The target was the putative peptidyl-tRNA hydrolase PTRHD1 from Culicidae (mosquitoes).

Target sequence: MAAKLYMYIIVNGEIAKTWPKGALIAQCCHAVACTFHLYGSDSEYSEYFNDLDNMHKVVLEAPDATKLLGLGEALQQGDIKHKVWIEQPENIPTCIAVKPYRKEVVQKYVKKFKLLS

Starting minibinder: MKLVREVDFEDGDYSATAEVYLSPDGKDYFVNITARNENGTTYDGGAEPYDVDEEEKVSEDKLKDDMREFIAEIRQ

Predicted complex (target, then binder):
């Protein structure tokens, strides 16, 4: 059996507490769309989209912008394809979307972050 | 998300809790593990997704093994 692909989305926990839900959702949509734009030709995206009813996502929260940016650096150094969304004009890191991968590829980077609740 | 299972575990001076959430569409479990030591320090073990078809991966015995492993990692 082929293991599932997941998109990991990690939100800035401070904005999750203080911003309207619609604004937070738009940030995640930005990051997801951008990740597809940048990496959509990768074979994992073809596989991920092969079953449109089962595009699984894991949505986590980082405590603050510093931890979120630290994750972005770790993903970059590990060649894990992703997008850090920086909201303008405020220059606020709001979330990261990670390209679809099997969970074992990404889990070690996000192990300390809780489910967004 | 709906909490569908909660398992506590103790190992010496540490305790841990595993929570299993069911996604709104009913297709995924999410396992969240946290641990605490006697000094009040907490450790987050993160969240791990499983297919609902993988019931054995979220069984009480498996969750206790996972919590034991997490505590061992903390002690290093």

Every structure and effect described here was predicted, and none came from a binding experiment.

## Mutant 1: F30V

In the starting design, the binder's Phe30, on strand 3, rested against target Val58 and Leu115. Replacing it with valine was predicted to be harmless but no real gain, so the starting design remained the current lead. Valine lost Val58 and kept Leu115, suggesting that a smaller hydrophobic group sufficed here.

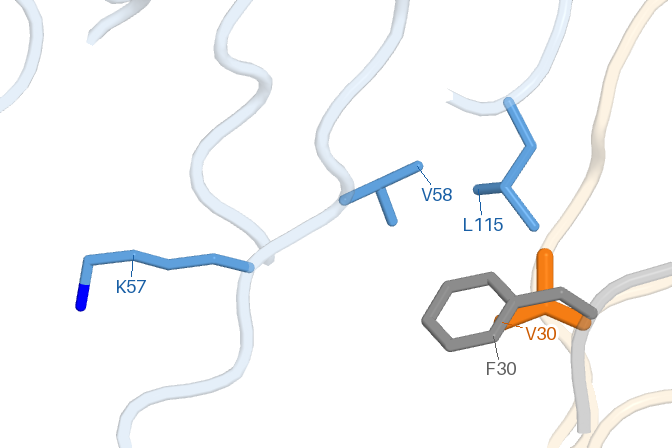
F30V near target Val58 and Leu115, with the old side chain gray, the new one orange and target residues blue. Here and below, any dashes link polar atoms that lie close in one sampled model; the text goes by what most predictions agree on, which may be fewer bonds.

## Mutant 2: A47S and Y50N

On binder strand 4, Ala47 touched target Leu115 and hydrogen-bonded through its backbone to Gln107, while Tyr50 only grazed target Tyr6 and Lys103. The pair of replacements was predicted to destabilize the complex. No reliable binding mode emerged. A hydroxyl may have been unwelcome beside the leucine, though neither change was tested alone.

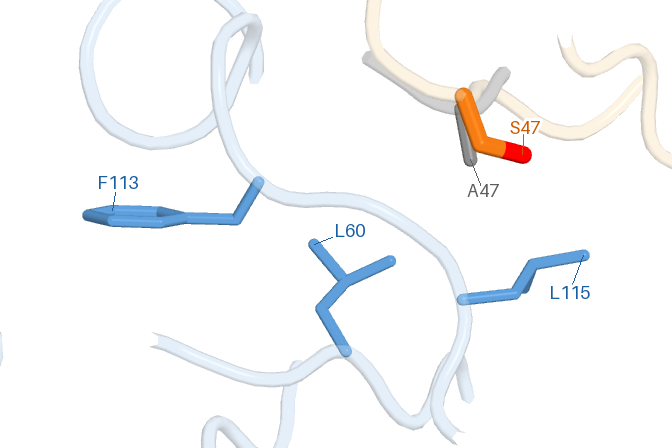
A47S beside target Leu60, Phe113 and Leu115.

## Mutant 3: P49E

Pro49, also on binder strand 4, sat against target Tyr6, Val58 and Lys103, with a hydrogen bond from its backbone to that lysine. Glutamate here was predicted to be harmful. The binder could not be placed with confidence, plausibly because a flexible, charged side chain had replaced a nonpolar ring that both fitted the patch and restrained the backbone.

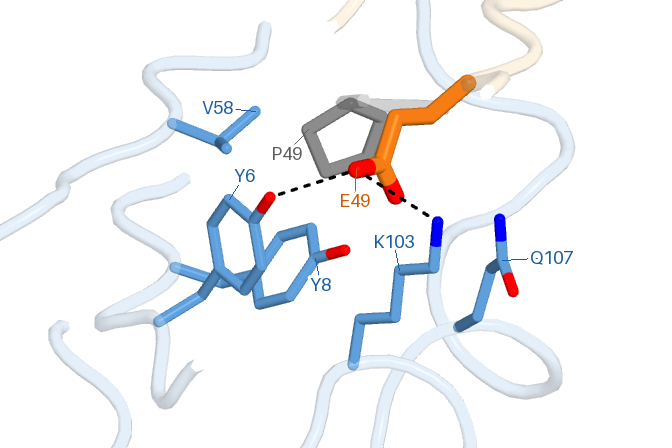
P49E among target Tyr6, Tyr8, Val58 and Lys103.

## Mutant 4: P49L and E73D

The same proline became leucine, and Glu73 on the binder's helix, which formed a salt bridge with target Lys111, was shortened to aspartate. The prediction was a less stable complex, with no dependable geometry. Hydrophobicity alone may not have substituted for proline's shape, or the shorter acid may have fallen short of the lysine.

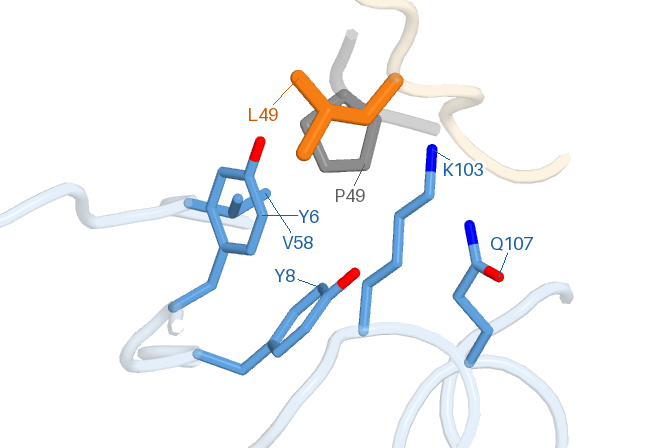
P49L with target Tyr6, Tyr8, Val58 and Lys103.

## Mutant 5: D28N and G46E

Binder Asp28, on strand 3, paired with target Lys4 and hydrogen-bonded to His56. Gly46, on strand 4, shared a backbone hydrogen bond with target Lys111. Together the replacements were predicted to do harm, and the binder's placement became uncertain. Neutralizing the aspartate would remove its salt bridge, while a side chain at position 46 might crowd the closely approaching backbones.

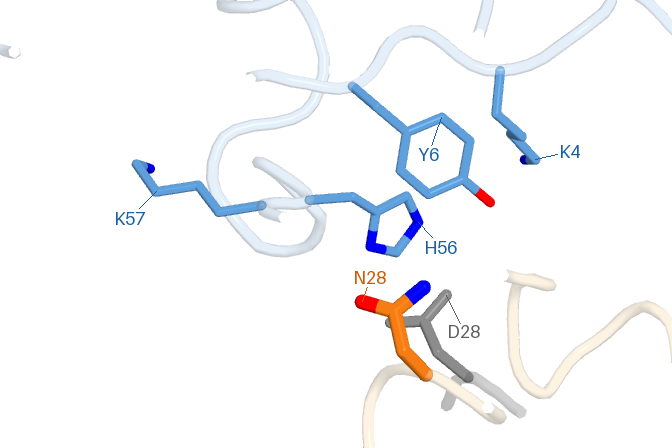
D28N near target Lys4, Tyr6 and His56.

## Mutant 6: D28E and A47G

This mutant lengthened the binder's acid facing target Lys4 and His56 and removed the alanine methyl beside target Leu115. It was predicted to destabilize the complex and gave no trustworthy arrangement. Since charge was preserved, the likelier causes were a mismatched reach, lost packing or a floppier strand.

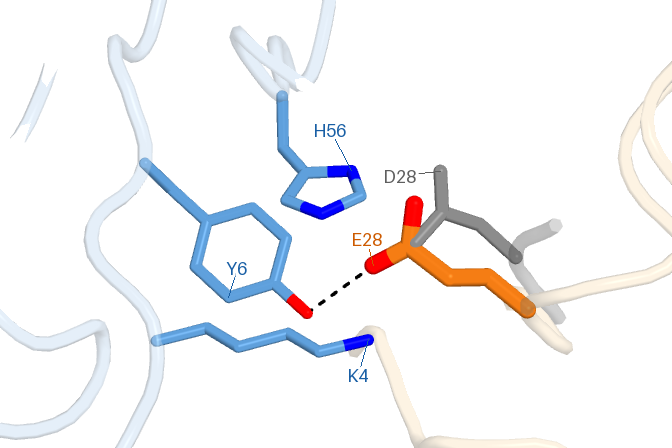
D28E facing target Lys4, Tyr6 and His56.

## Mutant 7: E48R and Y50G

Glu48, on binder strand 4, lay along target Lys103 and Gln107 and formed a salt bridge with the lysine, whereas binder Tyr50 made only glancing contact. Changing both was predicted to be harmful. With no credible structure to inspect, repulsion between arginine and target Lys103 was a reasonable guess, although glycine could also have loosened the strand.

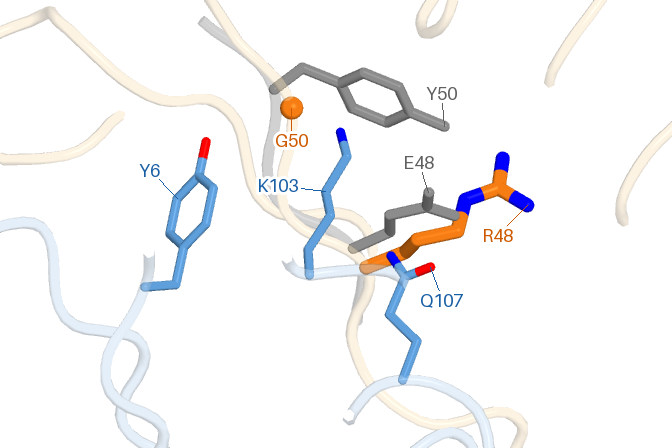
E48R and Y50G beside target Tyr6, Lys103 and Gln107.

## Mutant 8: T42V and E48M

Thr42, in a binder loop, had no consistent target contact. It became valine, while Glu48, the partner of target Lys103, became methionine. Destabilization was again the predicted result, and the binding mode was unresolved. Methionine has similar length but cannot form a salt bridge, which hinted that the charge mattered, with T42V's share unknown.

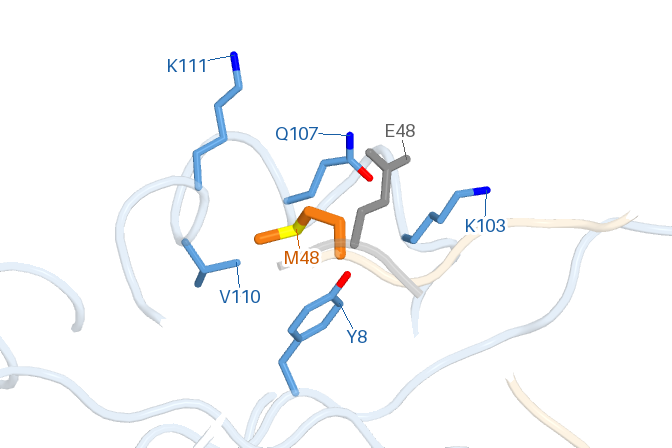
E48M near target Tyr8, Lys103 and Gln107.

## Mutant 9: K27E and A47P

The binder's loop residue Lys27 hydrogen-bonded to target Asn54, and Ala47 used its backbone to engage target Gln107. These replacements were predicted to harm the complex, leaving no well-defined docking. Proline lacks a backbone NH and often distorts strands, so it was a natural suspect, but the charge reversal could have contributed.

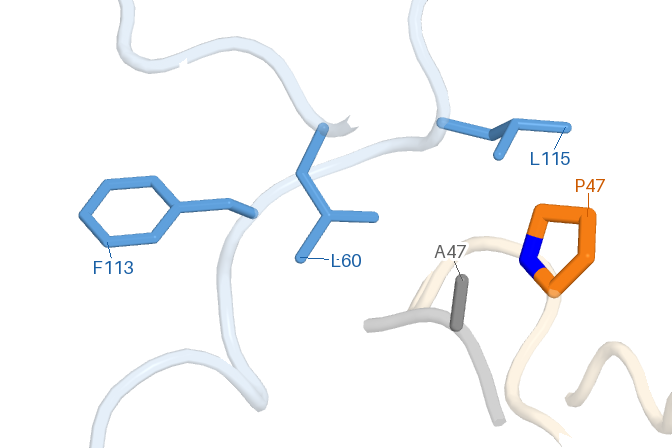
A47P next to target Leu60, Phe113 and Leu115.

## Mutant 10: D44F and G45E

Earlier along binder strand 4, Asp44 leaned on target Lys114 and Gly45 just brushed target Lys111. The double replacement was predicted to stabilize the complex, and it became the current lead.

Phe44 lay against target Lys112 as well as Lys114, and Glu45 settled against target Lys111. The backbone of binder Gly46 gained a hydrogen bond to target Gln107, while binder Met1 drew back from target Leu115. Lysines offer long hydrocarbon stems with positive tips, so an aromatic ring beside an acid probably suited this stretch, although the credit belonged to the pair.

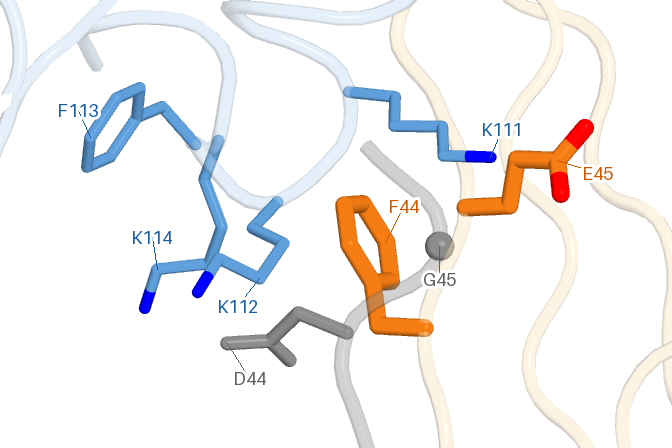
D44F and G45E along target Lys111, Lys112, Phe113 and Lys114.

## Mutant 11: N32Q and E48P

In the new lead, Asn32 on strand 3 had no lasting contact with the target, and Glu48 still paired with target Lys103. Replacing both was predicted to be harmful. Gln32 reached target Lys114 and hydrogen-bonded to the Leu115 backbone. Pro48 stayed against target Lys103 and Gln107 but lacked the salt bridge, and binder Ala47 slipped off Leu115. The losses along strand 4 probably outweighed what glutamine added.

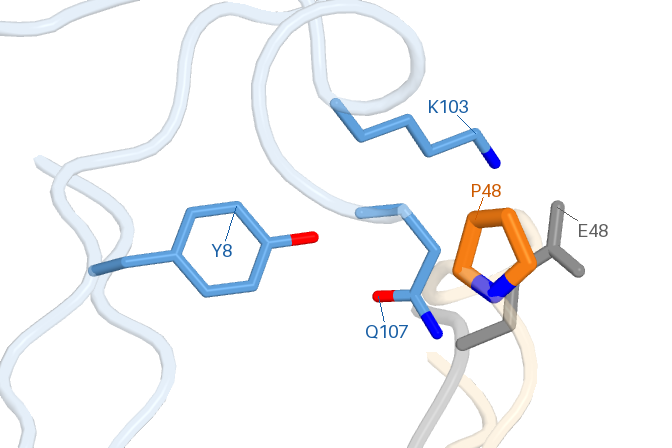
E48P with target Tyr8, Lys103 and Gln107.

## Mutant 12: K27Q and Y50I

By this point binder Lys27 touched target His56 and hydrogen-bonded to target Asn54 and the backbone of target Asp53. Binder Tyr50 still only skimmed target Tyr6 and Lys103. The mutant was predicted to destabilize the complex severely, and no convincing placement was found. Disrupted loop hydrogen bonds could have been responsible, or Tyr50 may have had a structural role that its faint target contacts did not reveal.

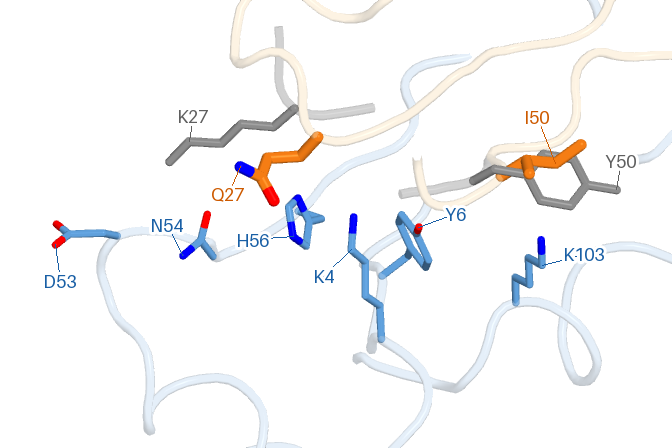
K27Q and Y50I near target Tyr6, Asp53, Asn54, His56 and Lys103.

## Mutant 13: M1L and E48P

Proline again replaced the binder glutamate paired with target Lys103, this time alongside a change at the binder's Met1, which scarcely reached target Leu115. The predicted harm was large, and the binder's position was uncertain. Loss of the salt bridge likely contributed, but the contacts did not explain the size of the drop.

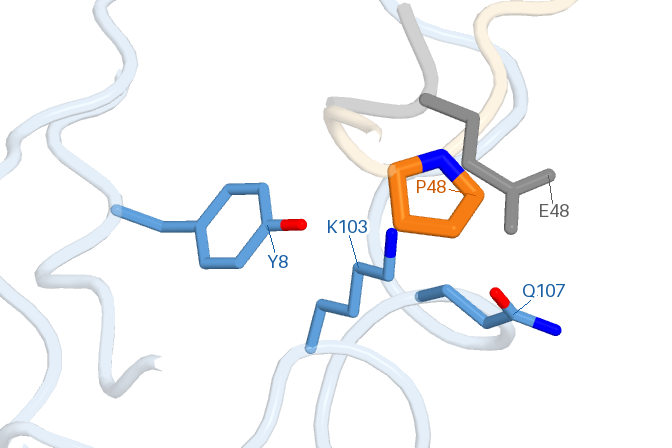
E48P beside target Tyr8, Lys103 and Gln107.

## Mutant 14: N32Q and D51Y

Binder Asn32, still without a steady partner, was changed along with Asp51, which sat on strand 4 in a salt bridge with target Lys4. This combination was predicted to stabilize the complex greatly and took over as the current lead.

Tyr51 nestled against target Lys4, Tyr6 and His56 and hydrogen-bonded to the Leu5 backbone. Gln32 touched target Leu115 and bonded to its backbone. Meanwhile the binder's own Asp53 picked up the salt bridge to target Lys4, and binder Tyr21 met target Leu115. Tyrosine thus seemed to add broad packing without leaving the lysine unpaired, though its contribution could not be separated from glutamine's.

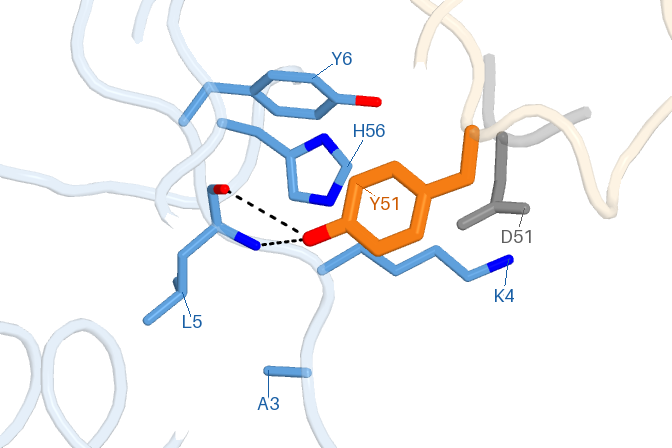
D51Y among target Lys4, Leu5, Tyr6 and His56.

## Mutant 15: F44N and P49G

Binder Phe44 covered target Lys112 and Lys114, and Pro49 occupied the target patch of Tyr6, Val58 and Lys103. Swapping them for asparagine and glycine was predicted to be very harmful. No reliable complex was modelled, perhaps because nonpolar packing had been stripped from separate parts of strand 4 while its backbone became more flexible.

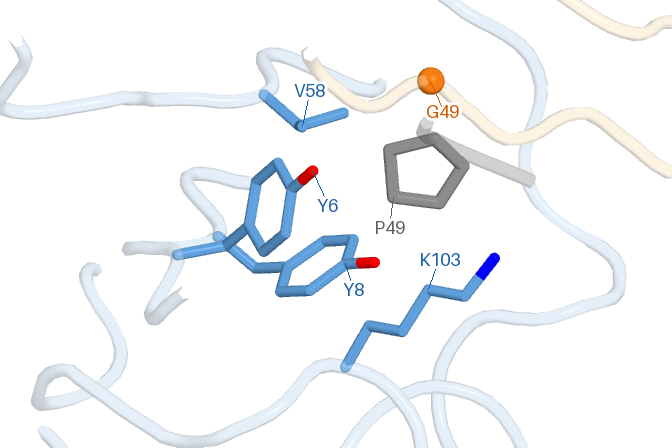
P49G facing target Tyr6, Tyr8, Val58 and Lys103.

## Mutant 16: F70E

Phe70, on the binder's helix, made no persistent contact with the target. Glutamate there was predicted to be helpful, making this mutant the current lead. Glu70 formed a salt bridge with target Lys111, which binder Glu73 also engaged. Nearby, binder Phe44 shifted from target Lys114 to Lys111, Glu45 came to rest on target Lys114, and Gly46 lost its backbone bond to target Lys111. The added charge pairing was the simplest explanation for the gain.

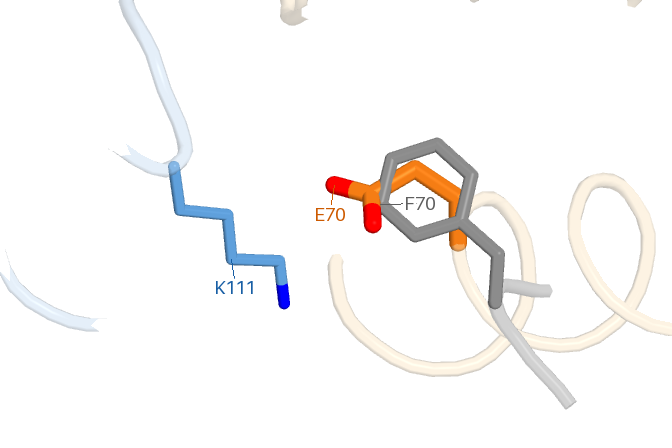
F70E opposite target Lys111.

## Mutant 17: E45M and A47Y

Binder Glu45 rested on target Lys114. Ala47 was tucked against target Lys114 and Leu115, its backbone hydrogen-bonded to Gln107 and to the Phe113 backbone. Strong destabilization was predicted for the two replacements. Met45 hardly reached target Lys111, and although Tyr47 kept alanine's packing partners, binder Tyr21 and Gln32 lost interactions with target Leu115. The bulky ring may have wedged this region apart, and removing an acid near the lysines may have added to the cost.

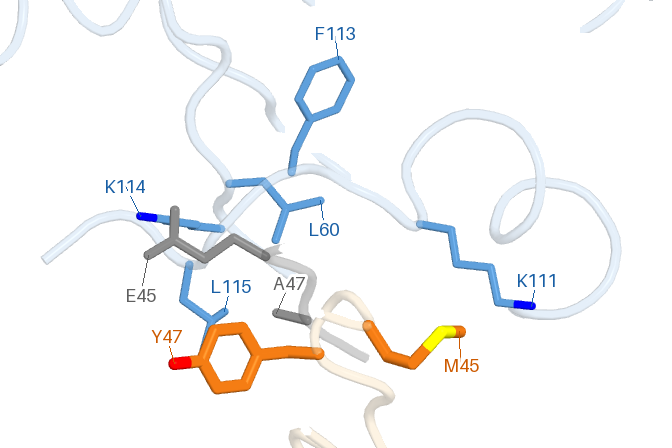
A47Y and E45M near target Lys111, Phe113, Lys114 and Leu115.

## Mutant 18: F30R and E45R

Arginine replaced both binder Phe30, which contacted target Val58 and Leu115, and Glu45, which lay against target Lys114. This was predicted to be highly harmful, and it yielded no dependable binding mode. Either change could have been at fault, since one brought charge to a hydrophobic patch and the other put a positive group among lysines.

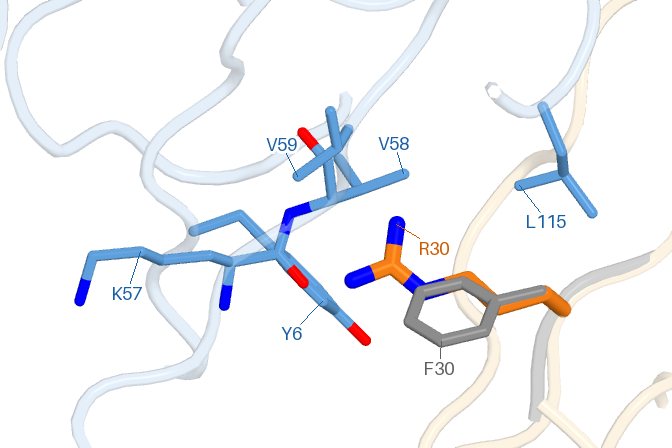
F30R laid onto the earlier design's pose, near target Tyr6, Val58 and Leu115.

## Mutant 19: F30L and Q32R

Binder Phe30 spanned target Val58 and Leu115, while Gln32 touched target Lys114 and Leu115 and bonded to the latter's backbone. Their replacement was predicted to destabilize the complex sharply. Leu30 kept only Leu115, Arg32 found no stable partner, and binder Ala47 lost its backbone bond to target Phe113. Because losing Val58 had been tolerated in F30V, albeit in the starting design, suspicion fell mainly on the arginine, which target Lys114 may have repelled.

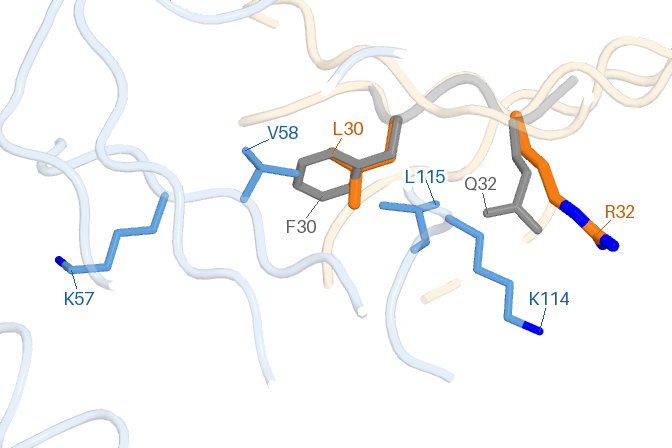
F30L and Q32R beside target Val58, Lys114 and Leu115.

## The final design and what the target favored

The best design overall was mutant 16, carrying N32Q, D44F, G45E, D51Y and F70E. It was predicted to form a far more stable complex than the starting design, with a confidently modelled interface.

Final sequence: MKLVREVDFEDGDYSATAEVYLSPDGKDYFVQITARNENGTTYFEGAEPYYVDEEEKVSEDKLKDDMREEIAEIRQ

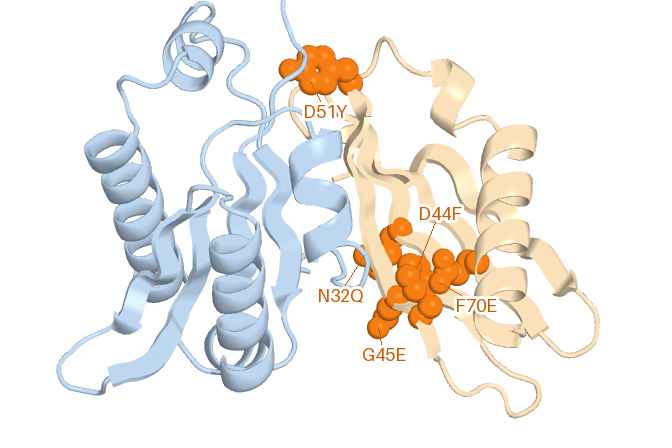
The whole final complex, with the target pale blue, the binder pale orange and side chains that differ from the start as orange spheres.

The predictions favored an interface built on binder strand 4. Its centre held a small alanine at 47, letting the backbone approach target Gln107 and Phe113, a glutamate at 48 for target Lys103, and a proline at 49 against target Tyr6, Tyr8 and Val58. Aromatic residues flanked this core, with Phe44 on the target's lysine stems and Tyr51 against target Lys4, Tyr6 and His56.

Around that strand, the favored binder offered acids to the target's lysines at positions 45, 53, 70 and 73. It surrounded target Leu115 with Tyr21, a hydrophobic residue at 30 and a neutral, hydrogen-bonding glutamine at 32, and it kept Lys27 and Asp28 for the target loop from Asp53 to His56.

The predictions argued against arginines facing the target's lysines, charge on the hydrophobic patches, and replacing Ala47, Glu48 or Pro49. Most of these preferences were inferred from paired replacements, so the most direct evidence was for keeping proline over glutamate at 49, adding glutamate at 70, and treating valine as tolerable at 30.